Scientist: The target is a DUF3368 domain-containing protein from Cyanophyceae: MIIVSDTSPIHNLAAINHLHLLQQLYGTVLIPEVVYRELTDLNFPVAGATEVQTFIWIQTCPVQDRILVEALSNELDIGEAEAIALAVEMKADQVLIDERRGRMVAARLNLSYTGIINLYS

The starting binder is an antibody Fv: VH: QVQLVQSGAEVKKPGASVKVSCKASGYTLTVGLINWVRQAPGQGLEWMGWIIIQNGVANYAQKVQGRVTMTADTSTSTAYMDLRSLRSDDTAVYYCARAGPGMSLFDMSVWGQGTTVTVSS VL: DIVMTQTPLSLSVTPGQPASISCKSSQSLVLSGGISYLYWYLQKPGQPPQLLIYKASNRFSGVPDRFSGSGSGTDFTLKISRVEAEDVGIYYCMQTSGSPFTFGQGTKVEIK

Structure prediction before any mutation:
Amino acid sequence: MIIVSDTSPIHNLAAINHLHLLQQLYGTVLIPEVVYRELTDLNFPVAGATEVQTFIWIQTCPVQDRILVEALSNELDIGEAEAIALAVEMKADQVLIDERRGRMVAARLNLSYTGIINLYS
Amino acid sequence: QVQLVQSGAEVKKPGASVKVSCKASGYTLTVGLINWVRQAPGQGLEWMGWIIIQNGVANYAQKVQGRVTMTADTSTSTAYMDLRSLRSDDTAVYYCARAGPGMSLFDMSVWGQGTTVTVSS
Amino acid sequence: DIVMTQTPLSLSVTPGQPASISCKSSQSLVLSGGISYLYWYLQKPGQPPQLLIYKASNRFSGVPDRFSGSGSGTDFTLKISRVEAEDVGIYYCMQTSGSPFTFGQGTKVEIK
Repeated sequence: MIIVSDTSPIHNLAAINHLHLLQQLYGTVLIPEVVYRELTDLNFPVAGATEVQTFIWIQTCPVQDRILVEALSNELDIGEAEAIALAVEMKADQVLIDERRGRMVAARLNLSYTGIINLYS
Repeated sequence: QVQLVQSGAEVKKPGASVKVSCKASGYTLTVGLINWVRQAPGQGLEWMGWIIIQNGVANYAQKVQGRVTMTADTSTSTAYMDLRSLRSDDTAVYYCARAGPGMSLFDMSVWGQGTTVTVSS
Repeated sequence: DIVMTQTPLSLSVTPGQPASISCKSSQSLVLSGGISYLYWYLQKPGQPPQLLIYKASNRFSGVPDRFSGSGSGTDFTLKISRVEAEDVGIYYCMQTSGSPFTFGQGTKVEIK
């Protein structure tokens, strides 16, 4: 199973020390390079930053379709836009997005999506 | 560590087909994306495409599309490259390559030993 | 297709002397985050390619520190500060910024 994650699910699960749930459910998680940078390049520590640098089962992948990313960025922040675009490129089984607008866009693109709340159900 | 072991050398006539295998061994906590790269005698490297073992999704170089089929057997962690309607200019060493632990998905840091395919009349 | 152009195509170096190889891409290799998806490989005779440098400037594990990569966007350089006999082979740059992934023509490095 191939899942792509946006920044918020990584951050929020790491903040409650439950990030390992993603490994148990999916084995490996892809993140766009921008999501990696959003967690690691801040001027202050954030939950998830250490984990994306050290957990080999969280793997980065560049997003090549810059036209799709730019089109999606009209509605979404760059992390969500790149997560959705990567999911399209890799034909991911799911995209993990917490924000409602991001999930609505994923649905319009016929992507399977999930959020943190759904992982607990 | 991850190791890629390829099938043995092949000699074929024009018009035939060849199927090269690439078995991943060792630990795989990451997406099993296998690149195929070929090298004609005395020539440079040419990327042919990639396949994800976990879900069989493939991306082909346009120049070889239509003659190549990439498949995977998840149960054996083996990727296959099937090249049809062979021509003499398909004579090459065929490599598989993938990312090792801690690398981005498209980083080709682990290479198979190569499979020599000779196409002669 | 992104065209990767290496110069020189051949280089003969006295042992212990520096070497420098240029790679130019036909379009920017930068994706989000300012990262250039440019790689350097060494292919020794009879062997598969081995990764030296990834993402323009990161030395791969086990690669000696006499190898360094630099550059961004379209212009990239591999430097060998002091060439040794084991460095003989063909050097390739490669990009994963766009599909298809493409390699430079190769630079043959020899000891004279």

How does it sit?

Colleague: Every structure and binding outcome here is computed; nothing is measured. H: and L: mark the binder's heavy and light chains, each numbered sequentially, and unprefixed residues are the target's.

The heavy chain covers a hydrophobic patch. H:Val31 rests on Ile2 and Leu30, H:Trp50 on Met90, and H:Leu105 and H:Phe106 together span Leu30, Cys61, Pro62 and Met90. The light chain makes polar contacts with Glu33, Gln64 and Glu82.

Scientist: Is the H:V31S design predicted to be the better binder?

Colleague: No, predicted far worse. In CDR-H1, valine lies against Ile2 and Leu30 while its backbone hydrogen-bonds to Gln59. Serine yields no reliable pose, probably because it is too small and polar to cover that patch.

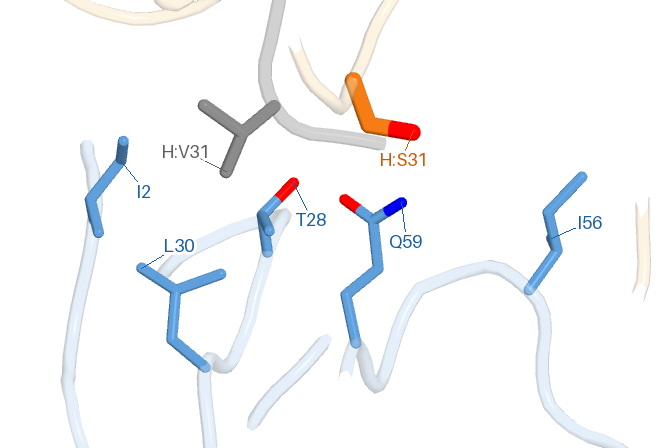
H:V31S near Ile2, Leu30 and Gln59, with the old side chain gray, the new orange and target residues blue. These views use one predicted model apiece and draw its polar contacts as dashes; only those that persist from model to model count as bonds in the text.

Scientist: Rank L:S97N against the parent sequence.

Colleague: The parent is predicted to bind far more strongly. This CDR-L3 serine only grazes Gln64, and with asparagine the binder's placement becomes uncertain. So faint a contact doesn't explain the loss.

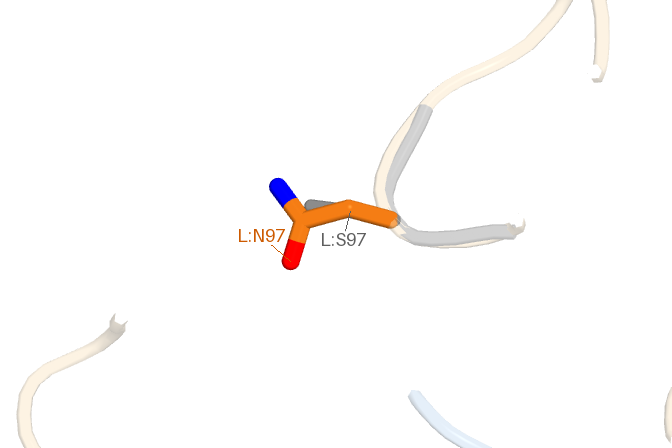
L:S97N, overlaid on the earlier design's pose.

Scientist: Is binding impaired by L:G98Y?

Colleague: Yes, predicted binding is severely impaired. Glycine in CDR-L3 just reaches Gln64, and tyrosine leaves no dependable pose. The loop may lack room for a ring.

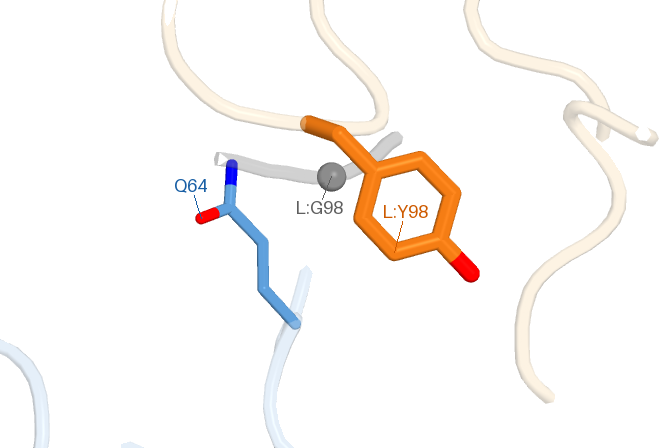
L:G98Y beside target Gln64.

Scientist: True or false: H:L33W changes binding very little.

Colleague: False; predicted binding deteriorates sharply. This CDR-H1 leucine brushes Met90, and the tryptophan design cannot be placed confidently. Its bulky indole may crowd the interface.

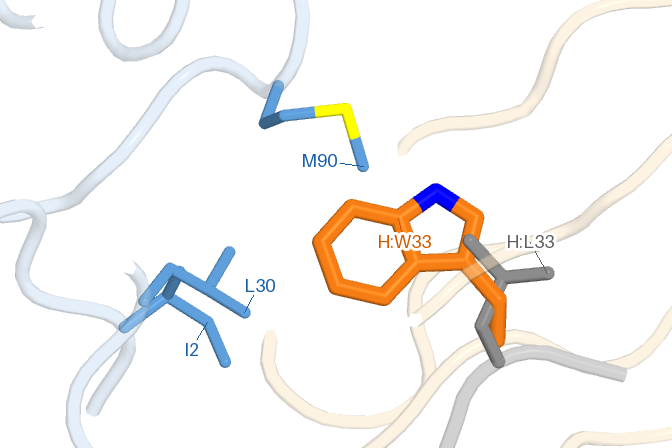
H:L33W, overlaid on the earlier pose near Ile2, Leu30 and Met90.

Scientist: Would H:V57Q likely compromise the binder's hold?

Colleague: Yes, the predicted hold is much weaker. Valine in CDR-H2 leans on Lys91, while glutamine gives no trustworthy pose. A compact nonpolar group may suit lysine's hydrocarbon stem better than a flexible amide does.

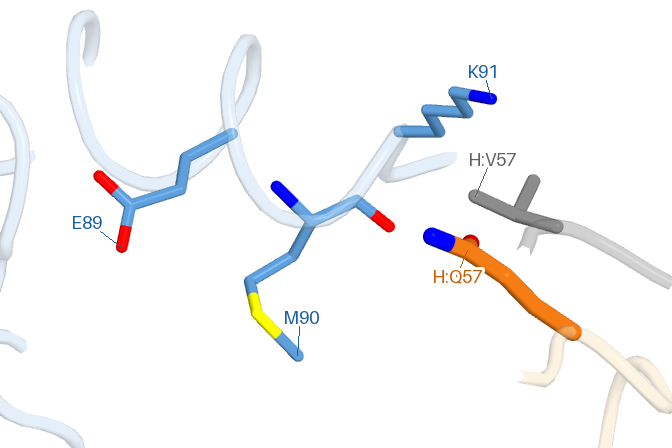
H:V57Q near Glu89, Met90 and Lys91.

Scientist: Does H:L29N leave binding better or worse?

Colleague: Better, by prediction, so this becomes the parent sequence. Leucine in CDR-H1 contacts Ile56 and hydrogen-bonds through its backbone to Thr28. Asparagine only skims those residues, along with Gln23, Gly27 and Trp57, while H:Thr30 shifts from Gln59 to Ile56. The loop may settle more comfortably, but the contacts don't clearly explain the gain.

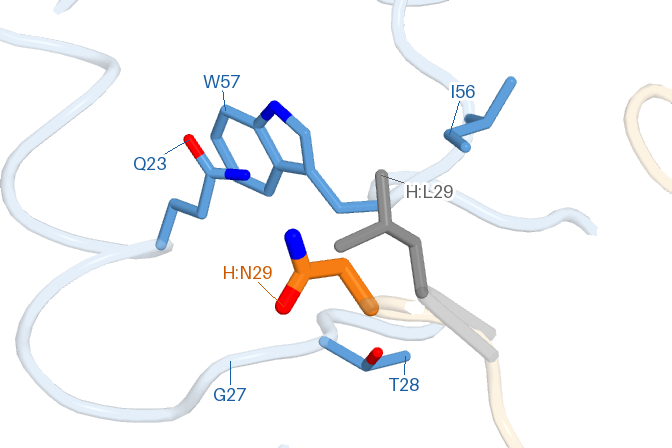
H:L29N among Gln23, Gly27, Thr28, Ile56 and Trp57.

Scientist: Is H:V31P predicted to give the better binder?

Colleague: No, predicted much worse, with no reliable pose to replace valine's contacts with Ile2, Leu30 and Gln59. Proline restricts the backbone and lacks an amide hydrogen, so it may disrupt both the packing and the bond to Gln59.

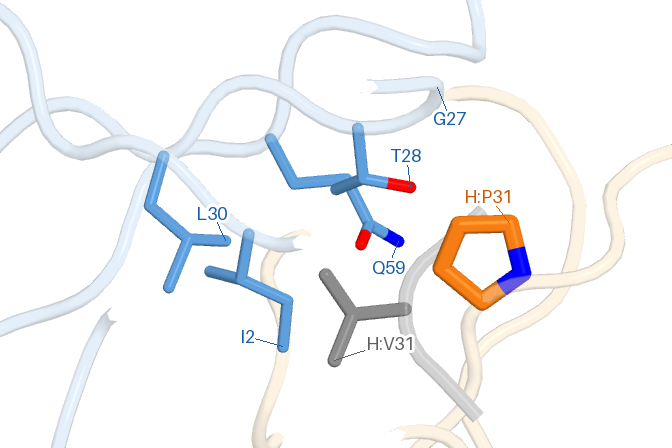
H:V31P near Ile2, Leu30 and Gln59.

Scientist: Which binds more strongly, H:I52F or the parent sequence?

Colleague: The parent, according to the prediction. Isoleucine in CDR-H2 touches Ile2; phenylalanine also reaches Leu30 and Met90, and H:Asn55 gains contacts with Ile2 and the Met90 backbone. However, H:Val31 loses its packing and its bond to Gln59. The ring seems to displace a valuable neighbour.

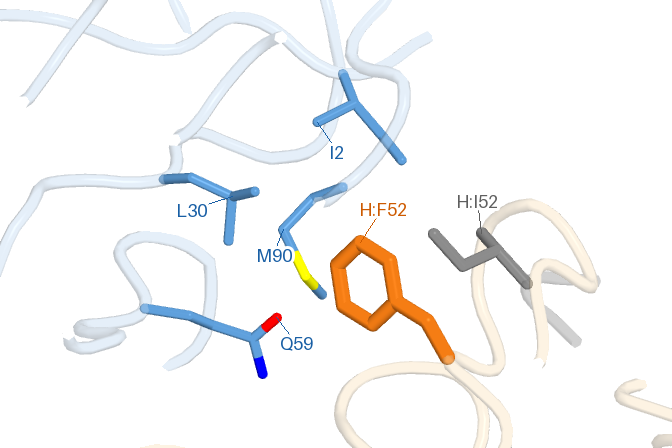
H:I52F near Ile2, Leu30, Gln59 and Met90.

Scientist: Is binding impaired by L:G33A?

Colleague: Not at all; predicted binding is enhanced, and the substitution is kept. Glycine in CDR-L1 hardly reaches Arg37, whereas alanine nestles against target Glu33. H:Asn55 gains contact with Ile2, and L:Leu31 leaves Pro62. The methyl group plausibly fills a small gap and steadies the loop.

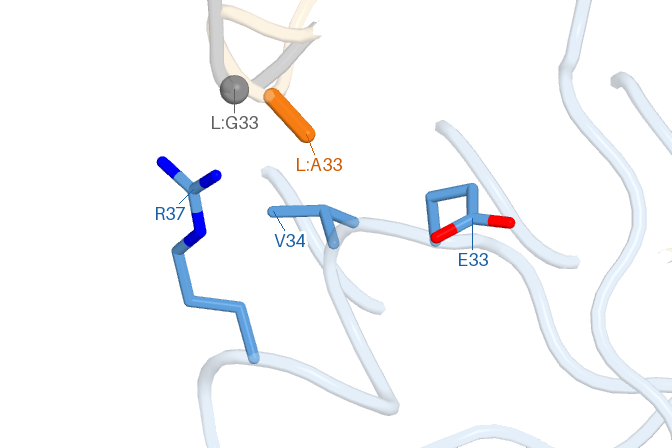
L:G33A near target Glu33, Val34 and Arg37.

Scientist: True or false: L:S97M changes binding very little.

Colleague: False; computed binding deteriorates greatly. Methionine adds only a glancing touch on Pro62 to serine's on Gln64. Although CDR-H2 gains contacts with Met90, H:Asn55 leaves Ile2, and the hydrogen bonds from L:Thr96 to Gln64 and H:Ser104 to Thr60 disappear. Like asparagine, methionine may be too large for this spot.

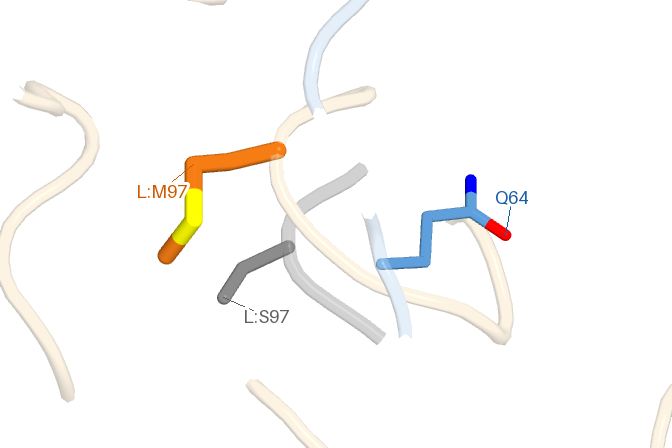
L:S97M beside target Gln64.

Scientist: Would H:S104W likely compromise the hold?

Colleague: Unlikely; the hold is predicted to tighten, and this joins the parent sequence. Serine in CDR-H3 hydrogen-bonds to Glu33 and Thr60, whereas tryptophan lies against Tyr36 and Thr60. H:Ile52 and H:Asn55 gain contacts with Met90, and the L:Ser32 backbone bonds to Glu33. Burying the broad ring, with these adjustments, apparently outweighs losing the L:Lys55 salt bridge to Glu33 and the contacts of H:Met103 and H:Leu105 with Gln59.

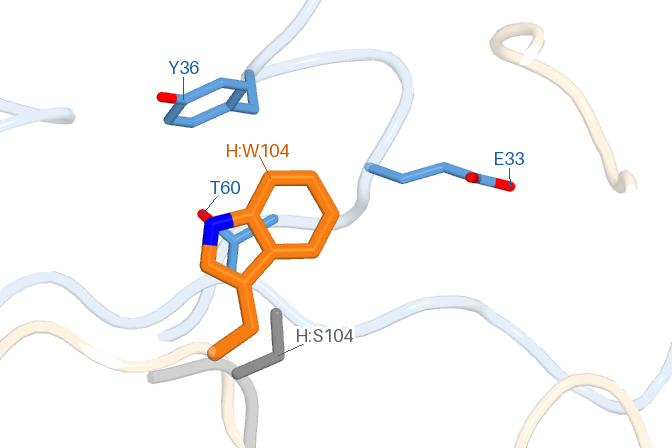
H:S104W near Glu33, Tyr36 and Thr60.

Scientist: On this parent, does L:S97N leave binding better or worse?

Colleague: Worse, as modelled. Either residue merely grazes Gln64. H:Trp104 and L:Ala33 gain contacts with Glu33, but L:Ser32 loses its hydrogen bonds to Glu33 and Arg66, and H:Asn55 leaves Ile2. The cost of enlarging this serine looks indirect.

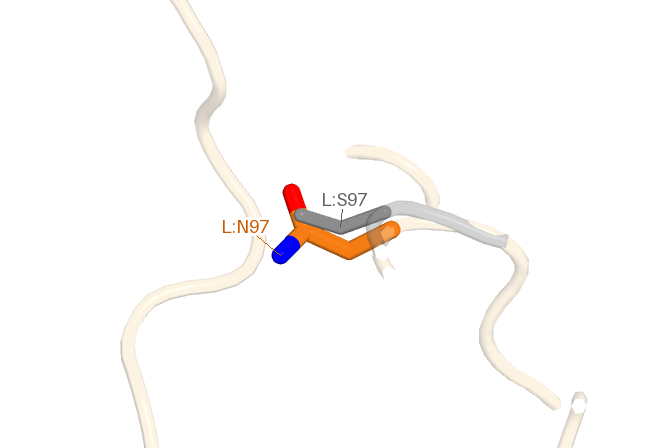
Close-up of L:S97N.

Scientist: Is the H:V31Y design predicted to be the better binder?

Colleague: No, predicted comparable, so valine stays. Tyrosine keeps valine's contacts, adds packing against Thr28 and Val29, and hydrogen-bonds to the backbones of Ile3 and Thr28. Smaller shifts include H:Gln54 leaving Ile2. Preserving the nonpolar cover and the Gln59 bond seems to matter more than adding contacts.

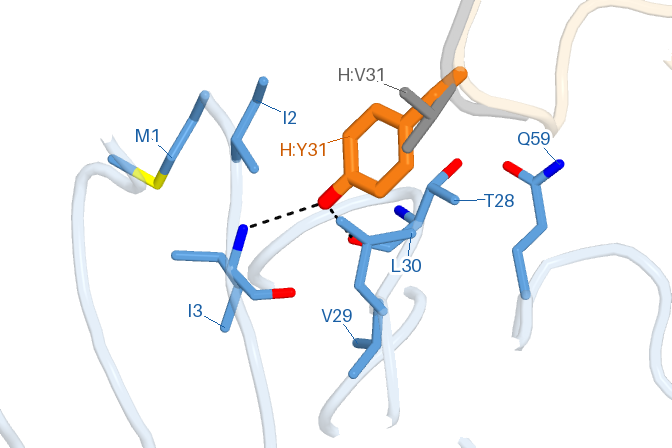
H:V31Y among Ile2, Ile3, Thr28, Val29, Leu30 and Gln59.

Scientist: Rank L:G98N against the parent sequence: which is stronger?

Colleague: Neither; their predicted binding is equivalent, and glycine remains. Both residues brush Gln64, though H:Asn55 loses contact with Ile2. Asparagine may fit where tyrosine is too bulky, but the parent also differs between those designs.

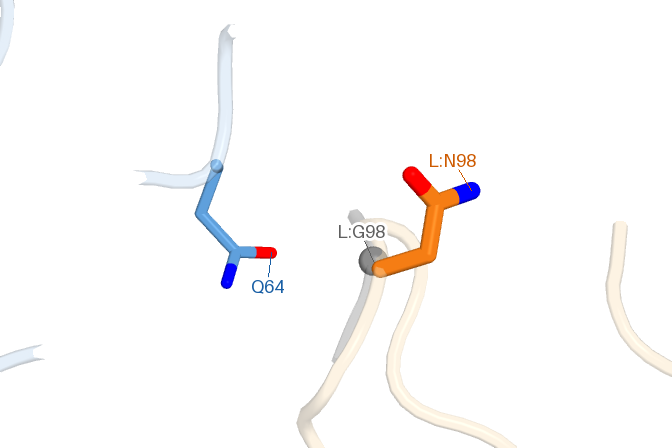
L:G98N beside target Gln64.

Scientist: Is binding impaired by L:S99G?

Colleague: No, predicted binding is preserved, and the parent is unchanged. Serine and glycine both sit at the fringe of Gln64, suggesting that this CDR-L3 hydroxyl contributes little.

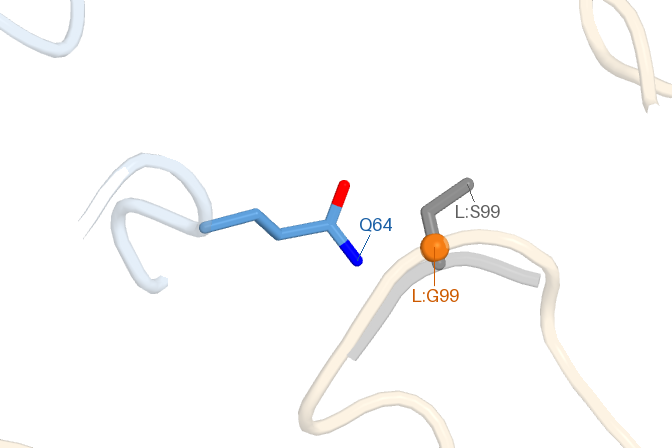
L:S99G beside target Gln64.

Scientist: Which design is best overall?

Colleague: H:L29N + L:G33A + H:S104W, which is predicted to bind far better than the start and has a confidently modelled interface. Its sequence is: VH: QVQLVQSGAEVKKPGASVKVSCKASGYTNTVGLINWVRQAPGQGLEWMGWIIIQNGVANYAQKVQGRVTMTADTSTSTAYMDLRSLRSDDTAVYYCARAGPGMWLFDMSVWGQGTTVTVSS VL: DIVMTQTPLSLSVTPGQPASISCKSSQSLVLSAGISYLYWYLQKPGQPPQLLIYKASNRFSGVPDRFSGSGSGTDFTLKISRVEAEDVGIYYCMQTSGSPFTFGQGTKVEIK

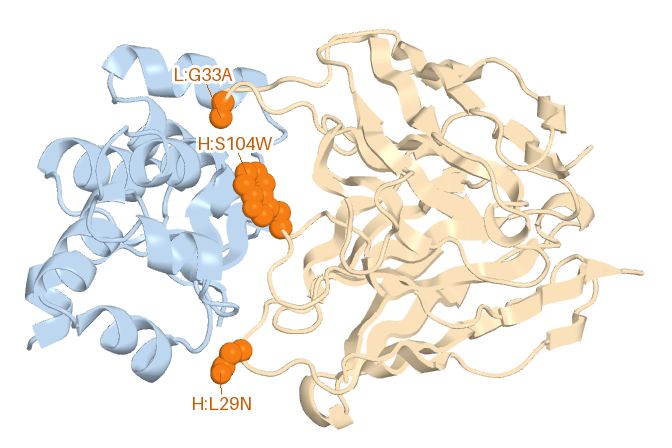
The final complex, with the target pale blue, the binder pale orange and substituted side chains as orange spheres.

Scientist: What does this target want from a binder?

Colleague: The predictions favor hydrophobic cover over Ile2, Leu30, Cys61, Pro62 and Met90, supplied by H:Val31, H:Trp50, H:Ile52, H:Leu105 and H:Phe106, with backbone hydrogen bonds to Gln59, Thr60 and Gln64. Tyrosine can stand in for H:Val31. Around that core, they favor aromatic H:Trp104 against Tyr36, compact H:Val57 against Lys91, small L:Ala33 against Glu33 and Arg37, and polar H:Asn29 at the edge. L:Ser32 and L:Tyr37 supply hydrogen bonds to the charged surface formed by Glu33, Arg66 and Glu82.

They disfavor serine or proline in place of H:Val31, glutamine in place of H:Val57, large rings at H:Leu33, H:Ile52 or L:Gly98, and longer side chains at L:Ser97. Even a residue that scarcely meets the target can be costly to replace.